Q: The target is a helix-turn-helix domain-containing protein from the Terrabacteria group, with this sequence: MAEIAAFLASWQVDTQHVRERMYRAPTPRERERWHALWLLAQGWSANKVAELLERDAHTIGGWLAAFERDGPAGLTFEQTGGPPPPLGPRPRRD

The starting binder is this nanobody: QVQLVESGGGLVQAGDSLRLSCAASGLTSSNYFMGWFRQAPGREREFVASIHWSRGITYGTDSVKGRFAISRDNAKNTMYLQMNSLKPEDTAVYYCAAKDGLRSLDDYDYWGQGTQVTVSS

Folding the sequences together gives this model.
Amino acid sequence: MAEIAAFLASWQVDTQHVRERMYRAPTPRERERWHALWLLAQGWSANKVAELLERDAHTIGGWLAAFERDGPAGLTFEQTGGPPPPLGPRPRRD
Amino acid sequence: QVQLVESGGGLVQAGDSLRLSCAASGLTSSNYFMGWFRQAPGREREFVASIHWSRGITYGTDSVKGRFAISRDNAKNTMYLQMNSLKPEDTAVYYCAAKDGLRSLDDYDYWGQGTQVTVSS
């Protein structure tokens, strides 16, 4: 997904931060969403990411829509199974 | 209902500049990505550049980096591709396309008819 890196930058998140959140995610479900985002940011096609994670493309699209709307909080919001991860403030609107 | 119409193509010489326009109608969300693709005869269609409509975030492929610039005019619902230092290998049909946010993944949902750009040496 060519657009992912640009969207990460708009939330002041680079791929290293995505990888850190993946490793430090408090639940396997949240880790999986960060893993998807990290793979997409590395240039993987959406179909390849869906295949690797054993999810359908619609599910991956839903995670991206939540990130597009809410940034990092969007990946923790939809499926609360434990405490939310520590997140910084939402990006400043410039 | 979404319609995309390209214009500005033509025959130019190597080194010339050309600006393509894509007039959009029927877009009901500010969350669209709009992009330019091109297809040379006998080749697969390739991504050139895209812009997120409301945020203005842009992305372009390495082969045109530094030579092409994508922009938009929200008041006219029009996207532009400024092409500088044109080369014969830039000869292609250029397509305007749109998709509804990141949810559409790699699939652009709406396509224009294309405009021919021919660069002679």

A: All the structures and binding effects discussed here are computational predictions, with no experimental measurements behind them.

Q: Numbering sequentially along each chain, what does the binder substitution Arg103 to Tyr in CDR3 do?

A: Predicted binding is weaker than for the starting design, which remains the incumbent. Neither version can be placed on the target with confidence, so there are no reliable contacts to explain the difference.

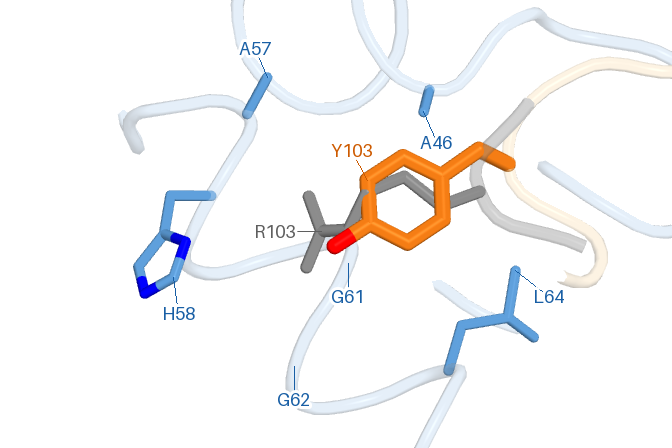
Arg103 to Tyr near target Ala46, Ala57, Gly61 and Leu64, with the old binder overlaid on the new pose, the old side chain gray, the new one orange and target residues blue. These views use one predicted model apiece and draw its polar contacts as dashes; only those that persist from model to model count as bonds in the text.

Q: What about Tyr59 to Asp, in CDR2?

A: This substitution is predicted to be deleterious and is dropped. It exchanges an aromatic ring for a short, negatively charged side chain, but with both binding modes uncertain, the structural cause is unknown.

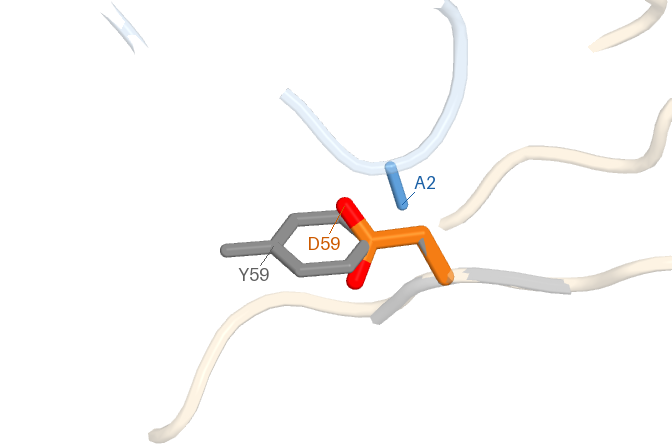
Tyr59 to Asp beside target Ala2, with the old binder overlaid on the new pose.

Q: How does Leu102 to Phe in CDR3 fare?

A: The design is expected to be a weaker binder, so leucine stays. Phenylalanine keeps the position hydrophobic while adding bulk and rigidity. Neither design has a dependable placement that would show whether this matters.

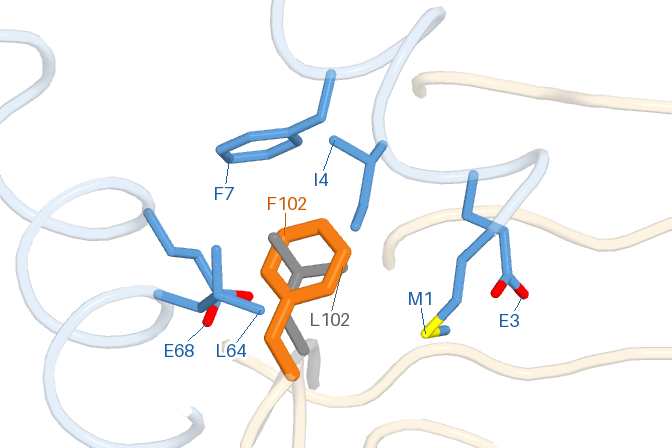
Leu102 to Phe among target Met1, Glu3, Ile4, Phe7, Leu64 and Glu68.

Q: And Leu105 to Gln, further along CDR3?

A: Predicted affinity increases, and this design becomes the incumbent. Where the leucine version has no clear binding mode, this one settles onto the target. Binder Gln105 lies against target Met1, Ser45 and Ala46 and hydrogen bonds to the backbone of Trp44 and Ala46. Leucine's side chain cannot make such bonds, so the amide plausibly helps fix the loop in place.

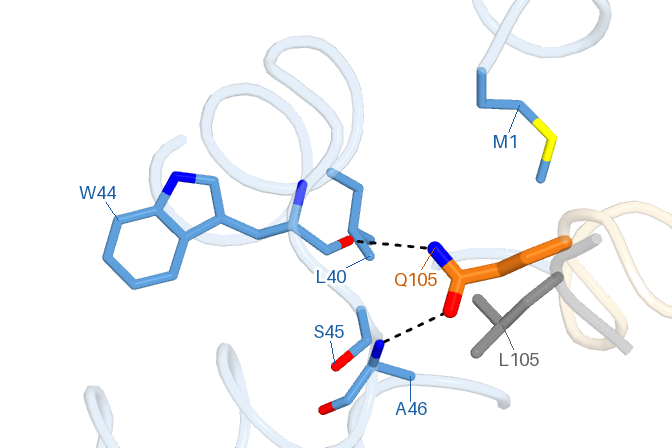
Leu105 to Gln near target Met1, Trp44, Ser45 and Ala46, with the old binder overlaid on the new pose.

Q: With Gln105 in place, what comes of Tyr59 to Thr in CDR2?

A: Predicted binding is stronger, so the incumbent now carries both Thr59 and Gln105. Tyrosine and threonine each rest against target Ala2, so the contacts alone do not explain the gain. A compact, uncharged side chain may simply fit this spot more comfortably.

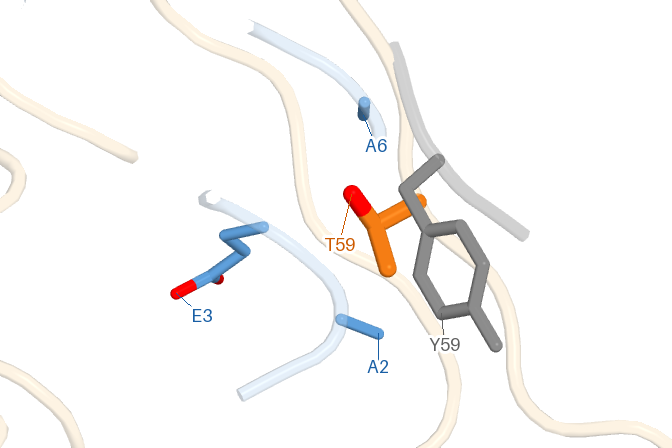
Tyr59 to Thr beside target Ala2, Glu3 and Ala6.

Q: What happens with Arg55 to Phe, also in CDR2?

A: Predicted affinity decreases sharply, and arginine is kept. In the incumbent, binder Arg55 lies against target Phe7 and Trp11, whereas the variant has no reliable placement. Aromatic neighbors might seem to invite another ring, but arginine's long, flexible chain and positive tip also suit aromatic surfaces, and phenylalanine apparently cannot stand in for them.

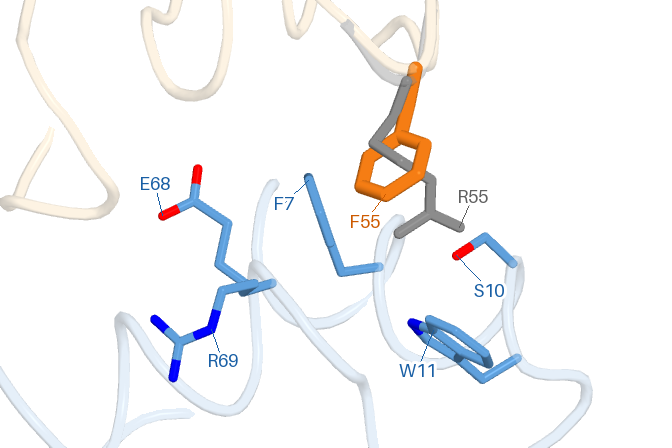
Arg55 to Phe, overlaid on the earlier pose near target Phe7, Trp11, Glu68 and Arg69.

Q: How about Ile57 to Glu in the same loop?

A: This is expected to be a much weaker binder, and the incumbent stands. Binder Ile57 covers target Ala6, Phe7 and Ser10, while with glutamate the binding mode becomes uncertain. The likely cost is taking a charge out of water and pressing it against a mostly nonpolar stretch of helix.

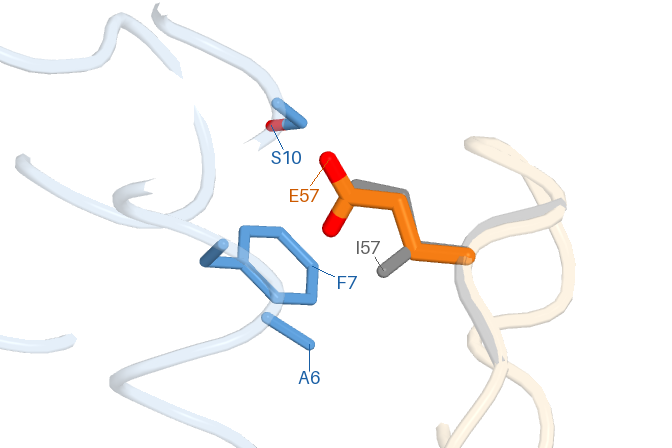
Ile57 to Glu, overlaid on the earlier pose beside target Ala6, Phe7 and Ser10.

Q: What is the effect of Gly101 to Lys in CDR3?

A: It is predicted to be strongly deleterious and is set aside. Binder Gly101 only grazes target Glu68. Lysine could in principle pair with that acid, yet the variant cannot be placed with confidence. The loop may need glycine's small size or its unusual backbone freedom.

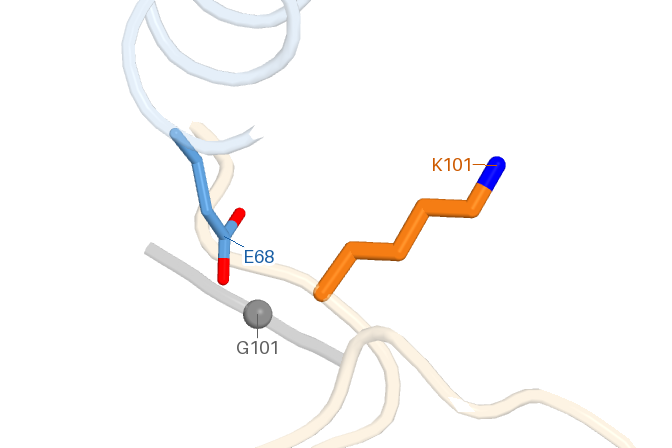
Gly101 to Lys, overlaid on the earlier pose next to target Glu68.

Q: Returning to binder position 105, what does Gln105 to Tyr do?

A: Predicted binding is much stronger, and the design with Thr59 and Tyr105 becomes the incumbent. Tyrosine keeps the contacts with target Met1 and Ala46, gives up Ser45, and reaches hydrophobic Leu40, Ile60 and Leu64. Its hydrogen bonds go to the target backbone at Ala57 and Gly61, replacing those at Trp44 and Ala46. Binder Leu102 also gains contact with target Met1. The ring probably fills a nonpolar pocket while the hydroxyl anchors its far end.

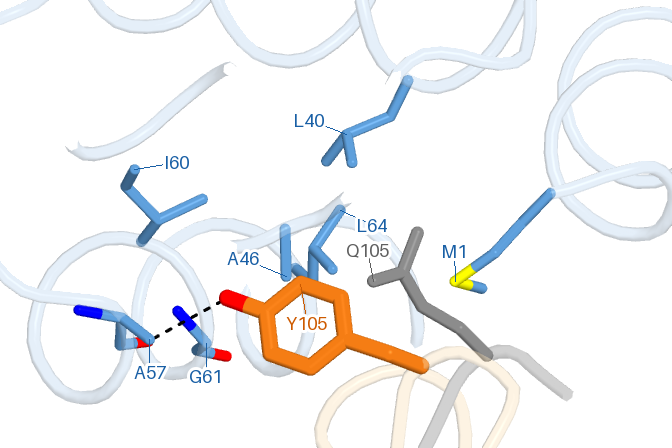
Gln105 to Tyr among target Met1, Leu40, Ala46, Ala57, Ile60, Gly61 and Leu64.

Q: Over in CDR1, what follows from Phe33 to Asp?

A: Predicted affinity decreases greatly, so phenylalanine stays. Binder Phe33 sits against target Glu3 and Phe7, and the aspartate design has no trustworthy binding mode. The substitution removes aromatic packing and would put a negative charge near that glutamate, either of which could account for the loss.

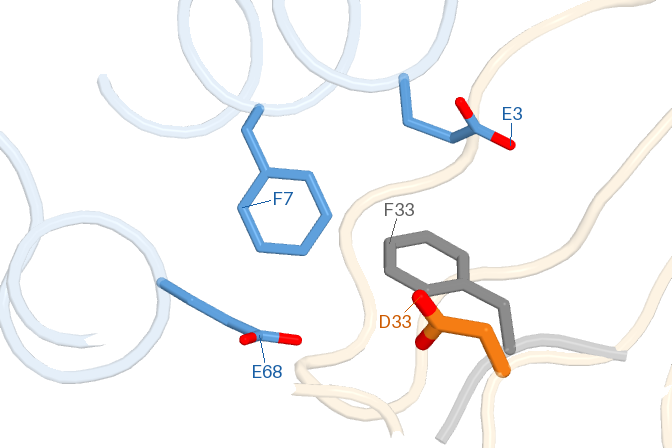
Phe33 to Asp, overlaid on the earlier pose near target Glu3, Phe7 and Glu68.

Q: How does Leu102 to Val in CDR3 compare with the incumbent?

A: The design is expected to be a far weaker binder and is not kept. Binder Leu102 nestles among target Met1, Phe7, Phe67 and Glu68, and its backbone hydrogen bonds to Glu68. With valine, the placement is no longer clear. Being shorter and branched close to the backbone, valine probably cannot reach far enough into this patch.

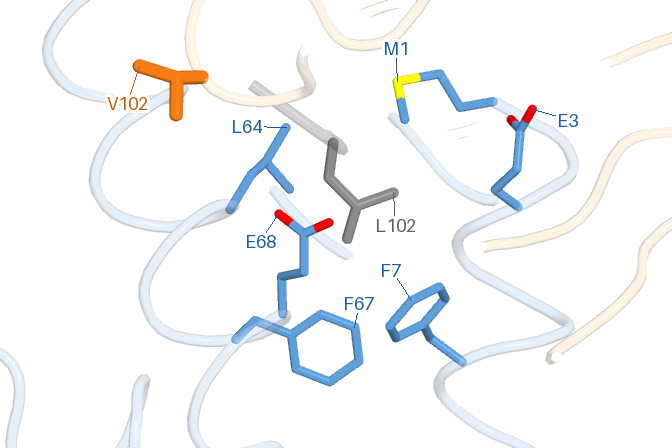
Leu102 to Val, overlaid on the earlier pose among target Met1, Phe7, Phe67 and Glu68.

Q: What about Ser50 to Gly in CDR2?

A: Predicted binding is much weaker, leaving the incumbent unchanged. Binder Ser50 hydrogen bonds to target Glu3, and the glycine design lacks a dependable fit. Losing the hydroxyl presumably deprives the glutamate of a partner, and glycine may also loosen the local backbone.

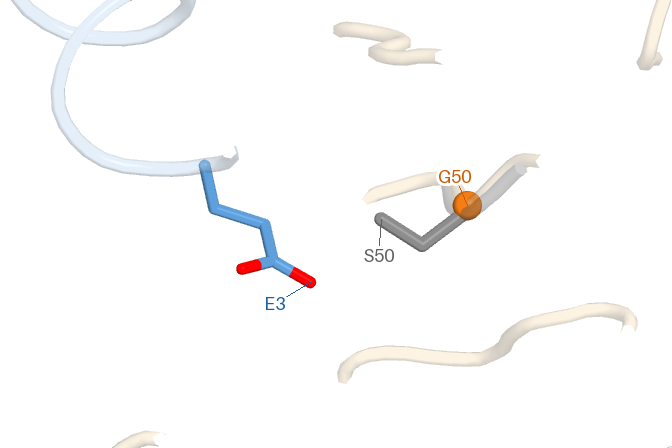
Ser50 to Gly, overlaid on the earlier pose beside target Glu3.

Q: And Leu102 to Met, back in CDR3?

A: This substitution is predicted to be roughly neutral, and the incumbent keeps leucine. Methionine preserves leucine's contacts, including the backbone hydrogen bond, and adds target Glu3 and Leu64, while binder Tyr105 loses touch with target Met1. A flexible hydrophobic chain of sufficient length seems acceptable here, though the extra contacts bring no clear gain.

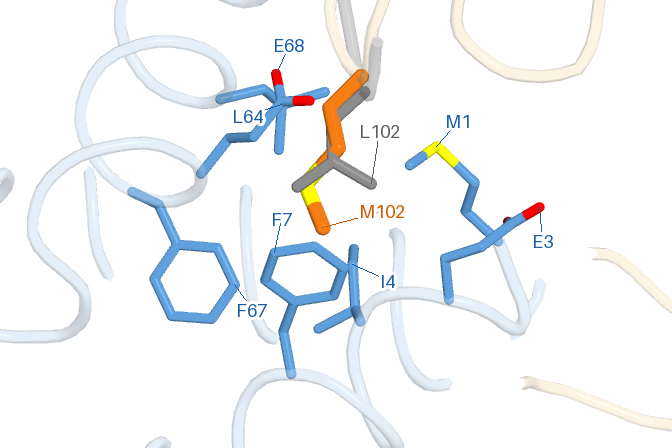
Leu102 to Met among target Met1, Glu3, Phe7, Leu64, Phe67 and Glu68.

Q: What does Gly101 to Asn do at the neighboring position?

A: Predicted affinity decreases steeply, and glycine is retained. The incumbent's light touch on target Glu68 gives way to an uncertain binding mode. Asparagine is smaller than lysine and uncharged, so the two results together suggest a need for glycine itself, perhaps to shape the loop.

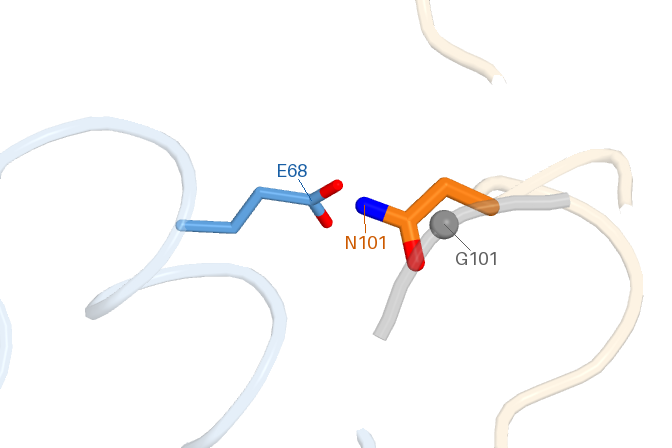
Gly101 to Asn, overlaid on the earlier pose next to target Glu68.

Q: How does Tyr105 to Trp in CDR3 turn out?

A: It is predicted to be highly deleterious, so tyrosine stays. Tryptophan packs against the same target residues but makes no hydrogen bonds to the backbone of Ala57 and Gly61. Elsewhere, binder Leu102 loses target Phe67, and binder Arg55 gains target Trp11. Aromatic packing alone appears insufficient, and the larger ring may also shift the neighboring contacts.

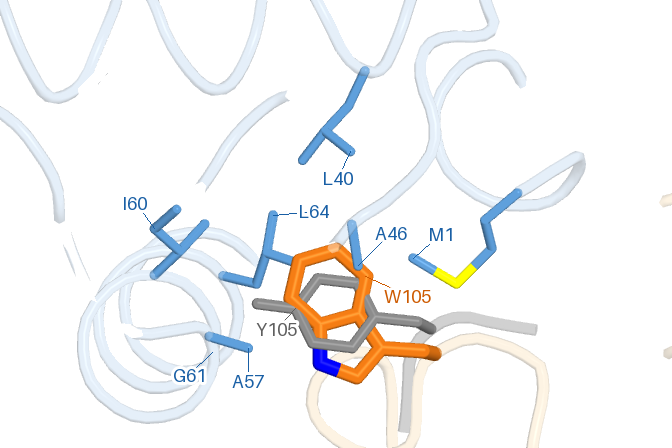
Tyr105 to Trp among target Met1, Leu40, Ala46, Ala57, Ile60, Gly61 and Leu64.

Q: What comes of Arg103 to Ile in that loop?

A: A much weaker binder is expected, and arginine remains. Binder Arg103 rests on target Gly61, while isoleucine touches both Gly61 and Leu64. Binder Asn31, Arg55 and Leu102 also gain target Glu68, Trp11 and Ile4, respectively. However, Arg55 loses its hydrogen bond to the backbone of target Glu68, and Leu102 loses target Met1 and Phe67. Those losses may outweigh the added packing.

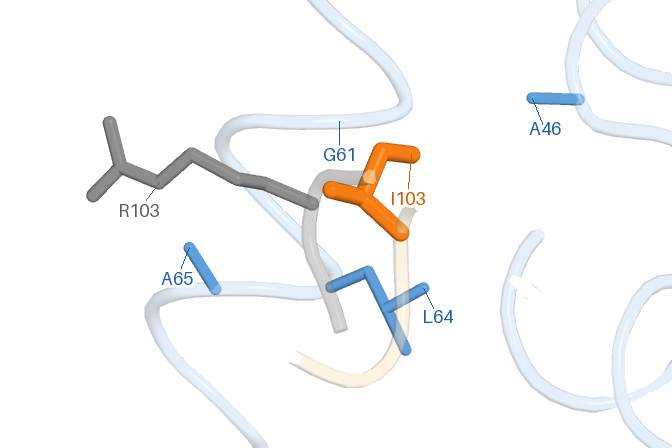
Arg103 to Ile near target Ala46, Gly61, Leu64 and Ala65.

Q: What happens with Tyr105 to His in CDR3?

A: Predicted binding is far weaker, and the incumbent holds. Histidine touches only target Met1 and Ser45, giving up Leu40, Ala46, Ile60, Leu64 and tyrosine's hydrogen bonds. Binder Leu102 trades target Met1 for Ile4, and binder Arg55 loses its bond to the backbone of target Glu68. The smaller, more polar ring seems unable to fill the pocket or reach across it.

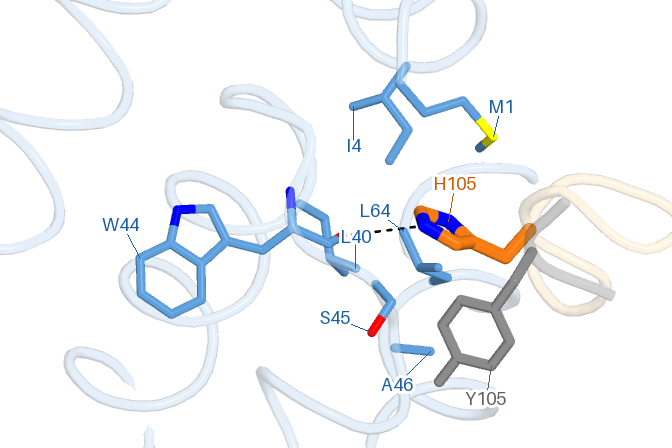
Tyr105 to His near target Met1, Leu40, Ser45, Ala46 and Leu64.

Q: Which design is best overall?

A: It is the one that differs from the start by Tyr59 to Thr and Leu105 to Tyr, the latter reached by way of glutamine. Its predicted binding is much stronger than the starting design's, though the modelled interface is only moderately confident. Its sequence is: QVQLVESGGGLVQAGDSLRLSCAASGLTSSNYFMGWFRQAPGREREFVASIHWSRGITTGTDSVKGRFAISRDNAKNTMYLQMNSLKPEDTAVYYCAAKDGLRSYDDYDYWGQGTQVTVSS

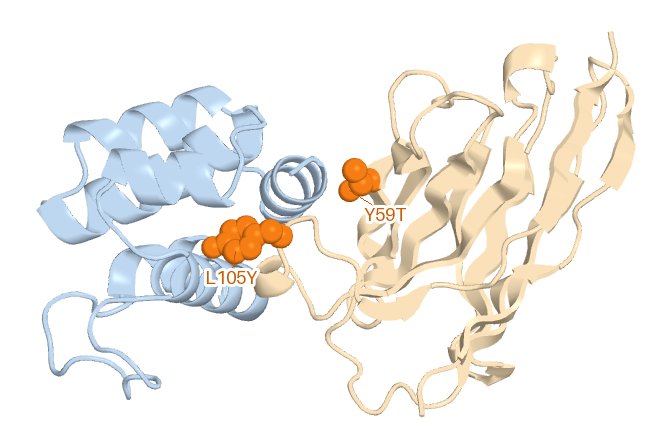
The whole final complex, with the target pale blue, the binder pale orange and the substituted side chains, Thr59 and Tyr105, as orange spheres.

Q: What does this target want from a binder?

A: The predictions favor hydrophobic packing secured by hydrogen bonds. The clearest case is tyrosine at binder position 105, which meets target Leu40, Ile60 and Leu64 while bonding to the backbone of Ala57 and Gly61. Binder position 102 suits leucine or methionine, reaching target Phe7 and Phe67. Binder Phe33, His52, Arg55 and Ile57 also gather around target Phe7, with Arg55 bonding to the backbone of target Glu68 and Arg69.

Target Glu3 appears to want polar partners. It takes hydrogen bonds from binder Ser50 and Tyr108 and a salt bridge from Lys99, though only Ser50 is tested by substitution. Binder Asp106 puts a like charge nearby, with an untested effect. The predictions also favor compact threonine at binder position 59, glycine at 101 and arginine at 103.

They disfavor acidic side chains at binder positions 33, 57 and 59, loss of the hydroxyl at 50, phenylalanine at 55, added bulk at 101, and tyrosine or isoleucine at 103. Even similar-looking replacements can be costly in the models, such as valine at 102, phenylalanine there in the starting design, and tryptophan or histidine at 105. Reach and hydrogen-bond geometry seem to matter as much as general chemical character.